Mutating a minibinder against an EFTu-like domain

A phenylalanine on a strand of the target sits amid this binding site, with aliphatic side chains nearby and charged ones around the rim. The target is a translation elongation factor EFTu-like domain-containing protein from the unclassified Parcubacteria group.

Target sequence: MNHQAEFEIQDVFYIEGRGVVVAGKLLSGELKPGMGTEINGKTSGVKSIEVFNRKADALRAGESAGILLSDVKKEDVSRGTILSF

Starting binder, 81 residues: SRSAAMARLLKEILEQAAGEGMRNFPIKVSFEDEDVDVNAPVPVEALEEAGYSEEEREEVAEDKLWQLLLEIHEMFKQMQQ

Backbone model:
Amino acid sequence: MNHQAEFEIQDVFYIEGRGVVVAGKLLSGELKPGMGTEINGKTSGVKSIEVFNRKADALRAGESAGILLSDVKKEDVSRGTILSF
Amino acid sequence: SRSAAMARLLKEILEQAAGEGMRNFPIKVSFEDEDVDVNAPVPVEALEEAGYSEEEREEVAEDKLWQLLLEIHEMFKQMQQ
């Protein structure tokens, strides 16, 4: 299977009422809301993307952002890992 | 620790943002190894006048926290370089 995007996790936050946010950099591809990744055998989706204090419709390689993920616990993601979408 | 330092800075920024015309929304925020309860101030009366529901005002508070956390992340990332 070919992945469409790879995102490097540089920090992990949890915000009550919203969920898990991973801050980091897109290493390759293009990331958009609705794309999914597998974490611990479960699919987590991209709910929204924040770049420079604004929501973005897409994230391109080389850009840094915060990614709000669905259906994941903070303990299931770690700094220094790469998410493949 | 990095988490403790980030949490302390978040609290300091939120305390500076509090004041006249602002209402605090208590929200739990978690870092890698630090959990904190913070007060996220939002301009509730102005938002009510603009037609925001209570749920929408809570979302504003959550959005502001998200934005601050990303700013703090960037600050700590650059300090590590």
């Amino acid at each position: 299977m070919n992945h469409q995007a790879e995102f490097e996790i540089q920090d992990v936050f949890y915000i009550e009422g919203r969920g898990v946010v991973v801050a980091g950099k897109l290493l390759s591809g293009e990331l958009k809301p609705g794309m999914g990744t597998e974490i611990n055998g479960k699919t987590s989706g991209v709910k929204s993307i924040e770049v420079f204090n604004r929501k973005a419709d897409a994230l391109r390689a080389g850009e840094s952002a915060g990614i709000l993920l669905s259906d994941v616990k903070k303990e299931d993601v770690s700094r220094g890992t790469i998410l493949s979408f | 620790s990095r988490s403790a330092a980030m949490a302390r800075l978040l609290k300091e920024i939120l305390e500076q943002a509090a004041g006249e015309g602002m209402r605090n929304f208590p929200i739990k925020v978690s870092f890698e190894d630090e959990d904190v309860d913070v007060n996220a101030p939002v301009p509730v009366e102005a938002l009510e006048e603009a037609g925001y529901s209570e749920e929408e005002r809570e979302e504003v508070a959550e959005d502001k926290l998200w934005q601050l956390l990303l700013e703090i992340h960037e600050m700590f990332k650059q300090m590590q370089q």

The binder pairs its first strand with the backbone of target Y14 and E16, lays its third helix across the adjoining sheet, and reaches target D11 and F13 with its first helix. All structures are models, and every effect on binding is computed from them rather than measured. Each design mutates the best binder so far, called the parent.

What follows from W to N at position 66 and E to Q at position 71? W66 covers target I15, V21, S48, E50 and L68, while E71 grazes target N53. The design ranks lower. Q71 hydrogen-bonds to target N53, but N66 reaches only target V21 and E50, probably leaving a greasy patch poorly covered.

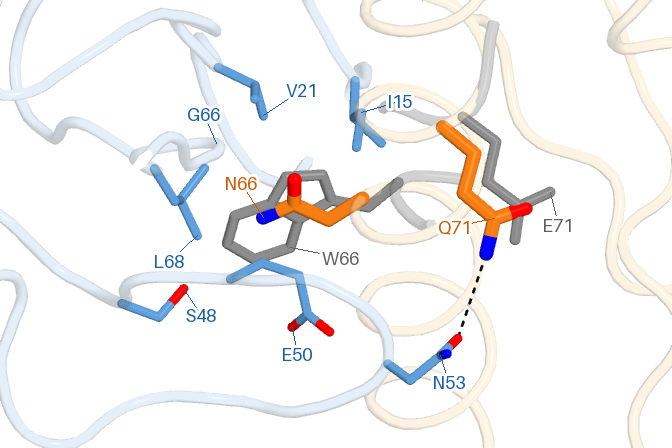
W to N at position 66 and E to Q at position 71, with old side chains gray, new ones orange, and target residues, including I15, V21, E50 and N53, blue. Throughout, dashed lines are the polar contacts of just the one model drawn; the text counts only contacts that most of the models share.

How do L to V at position 65, L to P at position 69 and E to V at position 71 fare? L69 rests on target F13 and I15; L65 and E71 skim target I15 and N53, respectively. Predicted affinity is far lower. No reliable pose emerges, plausibly because proline disrupts the helix.

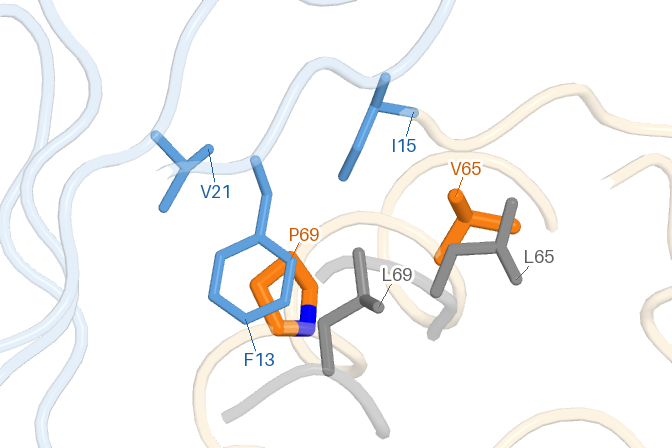
L to P at position 69 and L to V at position 65, near target F13, I15 and V21.

What about F to D at position 31, E to Q at position 32 and Q to R at position 67? F31 touches target F13, both F31 and E32 make backbone hydrogen bonds to target K74, and Q67 bonds to target N53. The design ranks far lower and cannot be placed with confidence. Burying aspartate against an aromatic ring may be costly.

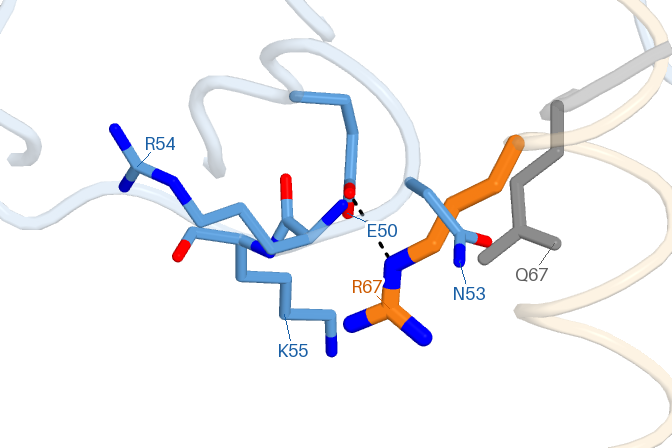
Q to R at position 67, near target E50, N53, R54 and K55.

What happens with F to Q at position 31, L to G at position 70 and K to E at position 77? F31 meets target F13, L70 covers target E50 and G66, and K77 touches target Q10. The mutations are predicted to impair binding severely. The pose is uncertain, but losing hydrophobic side chains from both strand and helix is a likely cause.

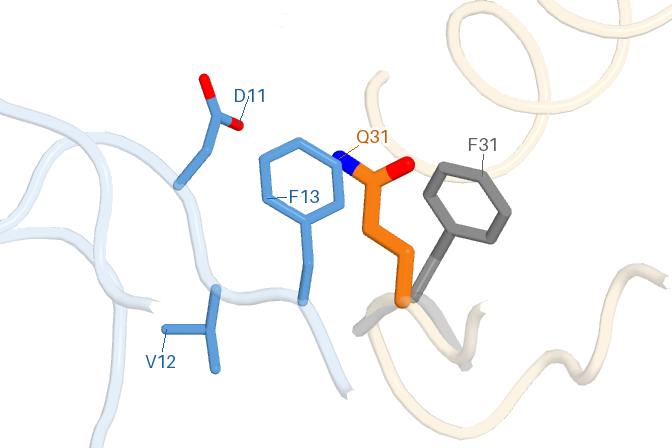
F to Q at position 31, beside target D11, V12 and F13.

Where do F to Y at position 31, D to A at position 63 and E to N at position 74 lead? F31 leans on target F13, D63 forms a salt bridge with target R18, and E74 brushes target S64. Predicted affinity is much lower. Y31 keeps the ring contact and hydrogen-bonds to target D11, but A63 loses the bridge and N74 has no steady partner. Either the missing charge or the added hydroxyl could be responsible.

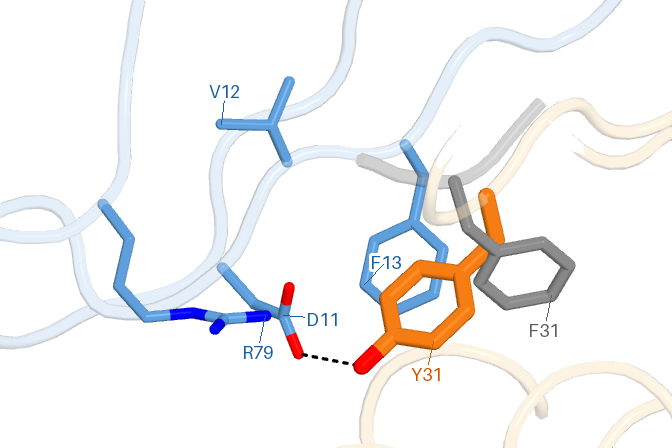
F to Y at position 31, with target D11, V12, F13 and R79.

How does the binder take F to V at position 31, E to A at position 32 and D to Y at position 63? The old residues engage target F13, K74 and R18. It ranks about level with the parent, which stays. V31 still touches target F13, A32 pairs with the backbone of target V12, and Y63 lies against target R18 while bonding to target E50. These contacts may offset the lost salt bridges to that arginine.

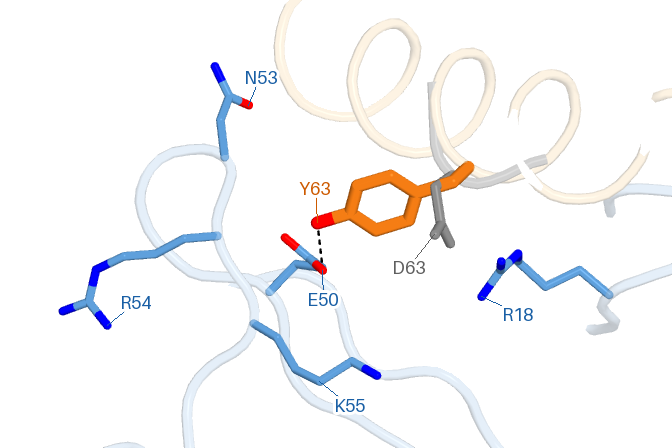
D to Y at position 63, near target R18, E50 and N53.

What is the effect of E to D at position 62 and E to K at position 71? E62 touches target G17 and forms a salt bridge with target R18; E71 grazes target N53. The pair is predicted to impair binding. K71 remains peripheral, while D62 touches the arginine but loses the bridge and the glycine contact, suggesting it is too short.

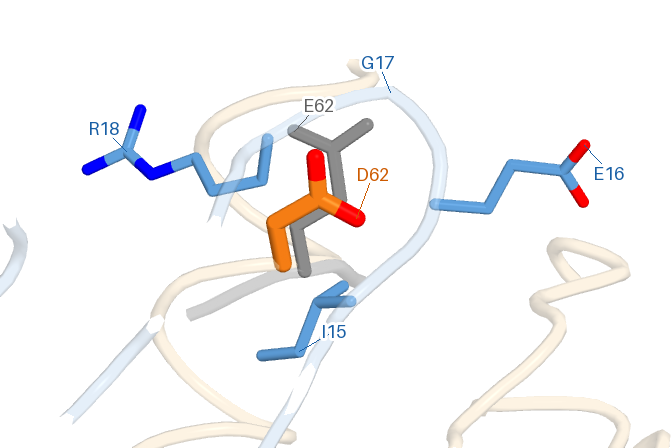
E to D at position 62, beside target I15, E16, G17 and R18.

What comes of E to R at position 59 and L to F at position 65? E59 has a backbone hydrogen bond with target R18, and L65 just reaches target I15. This design ranks far lower. F65 settles against that isoleucine, but R59 finds no lasting contact. Extra positive charge near target R18, or crowding by the ring, may explain the drop.

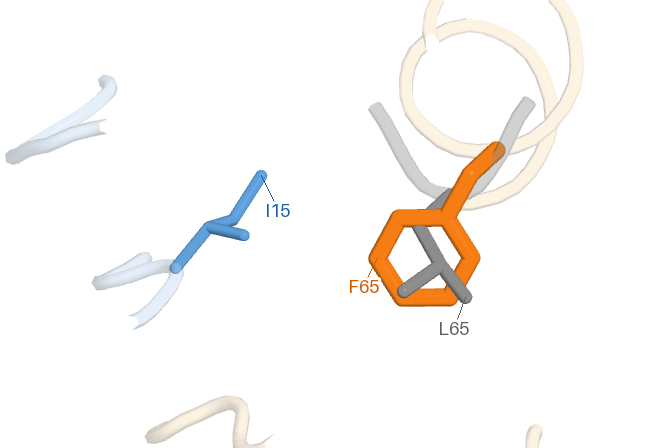
L to F at position 65, next to target I15.

How do R to K at position 2, S to W at position 30 and E to K at position 62 compare with the parent? R2 and E62 form salt bridges with target D11 and R18, respectively, and S30 meets target Y14 and K74. Predicted affinity is far lower. K2 keeps its bridge and W30 adds contact with target V12, but K62 cannot pair with arginine. Charge reversal and bulk on the strand are both suspects.

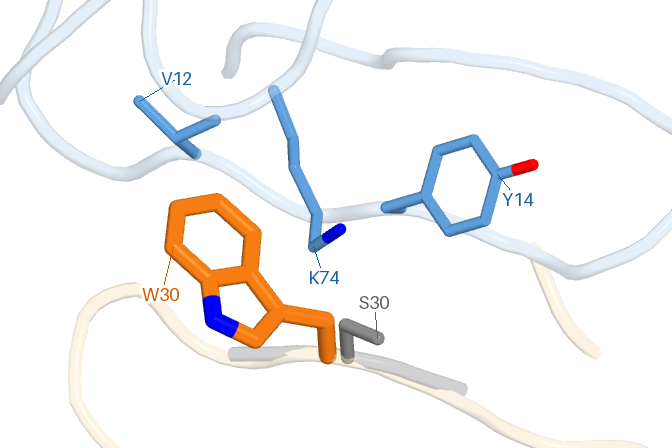
S to W at position 30, with target V12, Y14 and K74.

What results from E to Q at position 62, W to F at position 66 and Q to D at position 67? E62 pairs with target R18, W66 covers the patch around target V21, and Q67 bonds to the backbone of target N53. The design ranks higher and becomes the parent. Q62 hydrogen-bonds to target R18 and, like binder L65, now rests on target I15. F66 contacts target I15, V21, E50 and G66. The smaller ring may seat the helix better, despite D67 lying near the like charge of target E50, though no mutation can be credited alone.

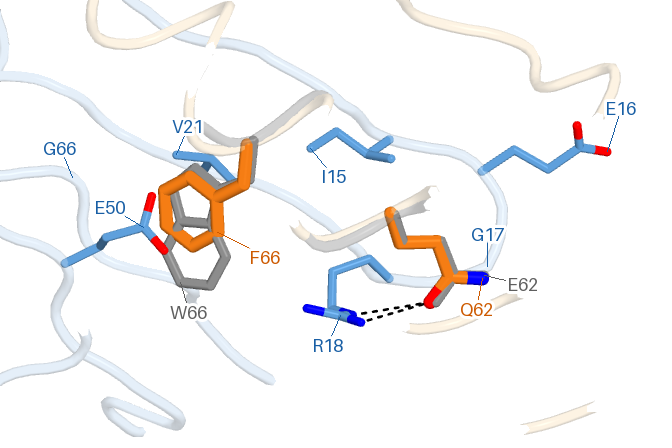
W to F at position 66 and E to Q at position 62, near target I15, R18, V21 and E50.

What do F to P at position 31 and E to Y at position 71 do? F31 contacts target F13 and K74, while E71 skims target N53. They are predicted to impair binding greatly. P31 only brushes target K74, and Y71 holds no steady contact. Proline removes the ring contact and probably distorts the strand.

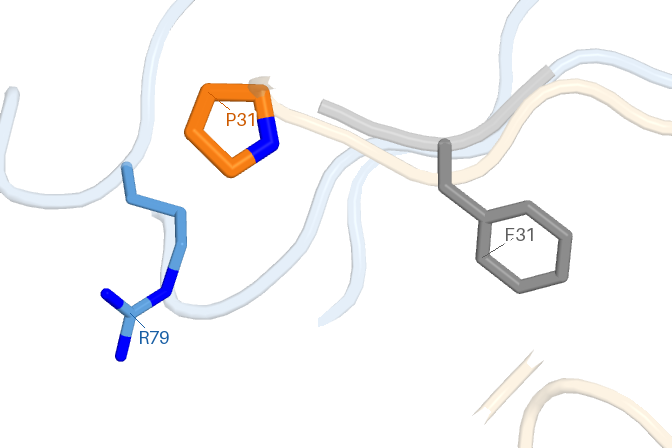
F to P at position 31 near target R79, with the old binder overlaid on the new pose.

What if the mutations are L to F at position 65, H to K at position 73 and E to I at position 74? L65 touches target I15 and E74 grazes target S64; H73 hydrogen-bonds to target Q10 and D11 while nestling against target F13 and A23. The result ranks far lower, with no dependable pose. Lysine may be unable to match histidine's combination of a flat ring and polar bonds.

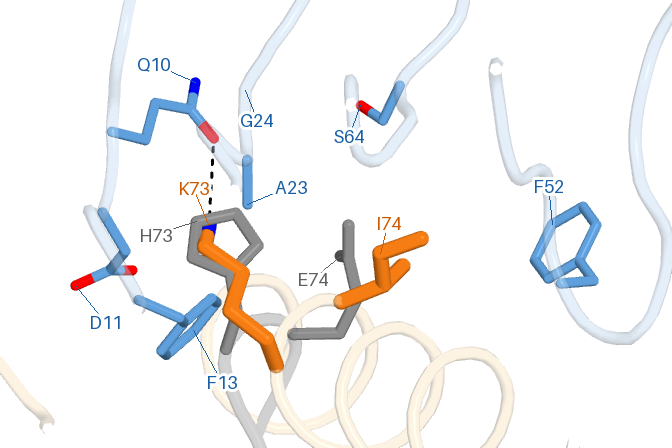
H to K at position 73 and E to I at position 74, near target Q10, D11, F13 and S64.

How do S to I at position 30, E to D at position 32 and Q to Y at position 62 turn out? S30 pairs with target Y14, E32 engages target K74 and R79, and Q62 bonds to target R18. Predicted affinity is much lower. I30 keeps the pairing, D32 moves its salt bridge from target R79 to K74, and Y62 stays in contact but loses the hydrogen bond. That loss or strand crowding could matter.

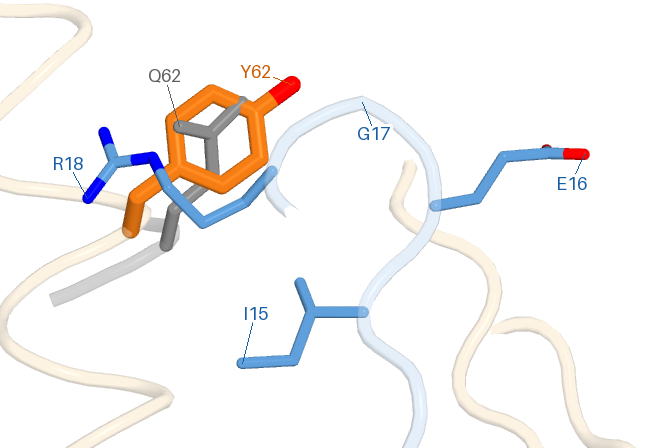
Q to Y at position 62, beside target I15, E16, G17 and R18.

What about S to G at position 30 with R to K at position 57? S30 touches target Y14 and K74, whereas R57 has no regular target partner. These mutations are predicted to improve binding, and both pass into the new parent. G30 retains the backbone bond to target Y14, K57 stays off the interface, and binder D35 gains a salt bridge with target K74. Removing the serine side chain may give that target lysine room.

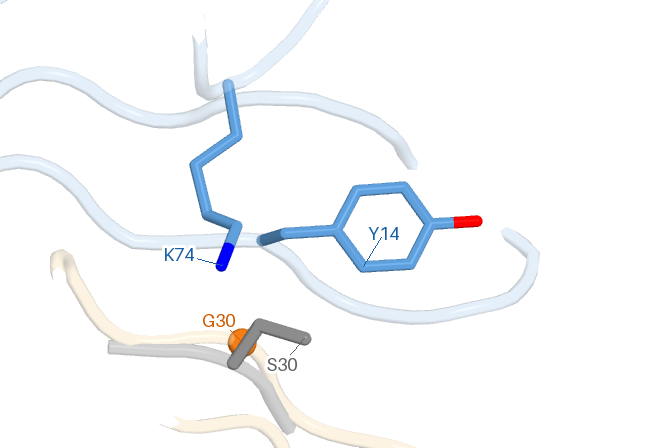
S to G at position 30, with target Y14 and K74.

Where do G to I at position 30, L to Y at position 70 and E to Y at position 71 leave the design? G30 pairs with target Y14, L70 covers target E50 and G66, and E71 now bonds to target N53. It ranks lower. Y70 spreads onto target V51 and F52 and bonds to the backbone of target S64 and A65, but Y71 loses its partner and binder D35 its bridge. I30, now against target K74, may be in the way.

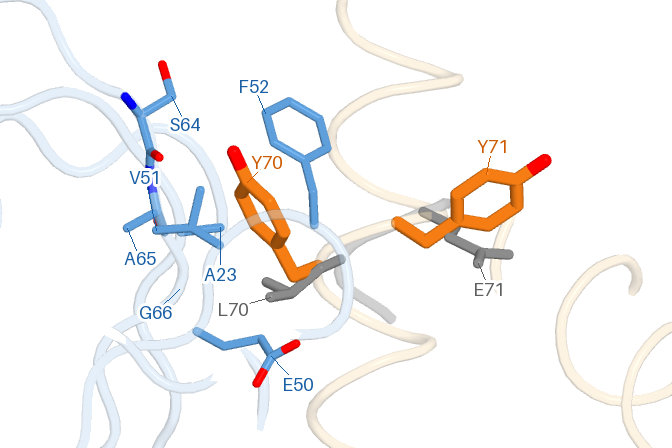
L to Y at position 70 and E to Y at position 71, near target V51, F52, S64 and A65.

What follows from V to L at position 29 and F to I at position 66? V29 brushes target Y14, and F66 covers target I15, V21, E50 and G66. Predicted affinity is lower. L29 reaches target I15, while I66 trades target G66 for R18 and binder L65 slips off target I15. A branched side chain seems to fit this patch less well than a flat ring.

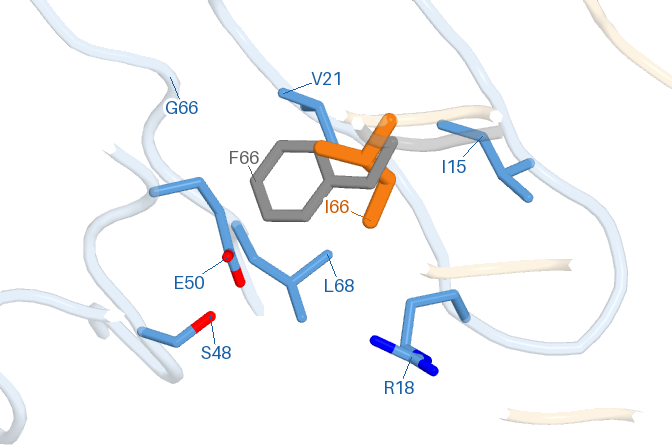
F to I at position 66, near target I15, R18, V21, E50 and G66.

The best design ranks far higher than the start. It carries S to G at position 30, R to K at position 57, E to Q at position 62, W to F at position 66 and Q to D at position 67.

Final sequence: SRSAAMARLLKEILEQAAGEGMRNFPIKVGFEDEDVDVNAPVPVEALEEAGYSEEEKEEVAQDKLFDLLLEIHEMFKQMQQ

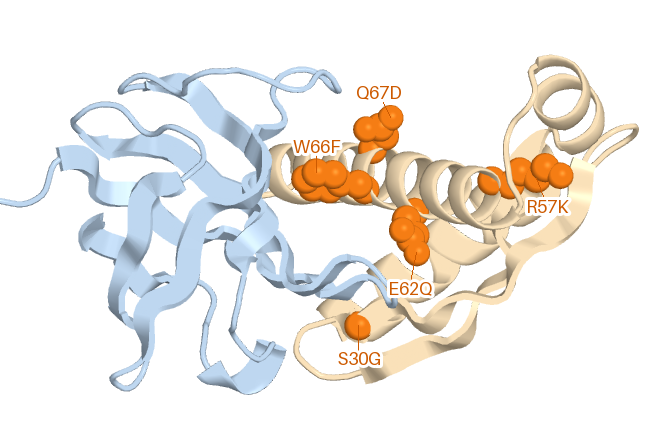
The final complex, with the target pale blue, the binder pale orange and side chains that differ from the start as orange spheres.

The predictions favor a binder that pairs a strand with target Y14 and E16 and covers target F13, I15 and V21 with nonpolar side chains. On the binder's strand, that means glycine at position 30 and phenylalanine, or perhaps valine, at 31. On its helix, it means phenylalanine at 66, leucines at 65, 69 and 70, glutamine at 62 to hydrogen-bond with target R18, and histidine at 73 facing target Q10 and D11.

They disfavor proline in either element, bulk at position 30, polar groups at 31, a small polar or branched residue at 66, and positive charge near target R18. Since every design combines mutations, each of these preferences remains an inference.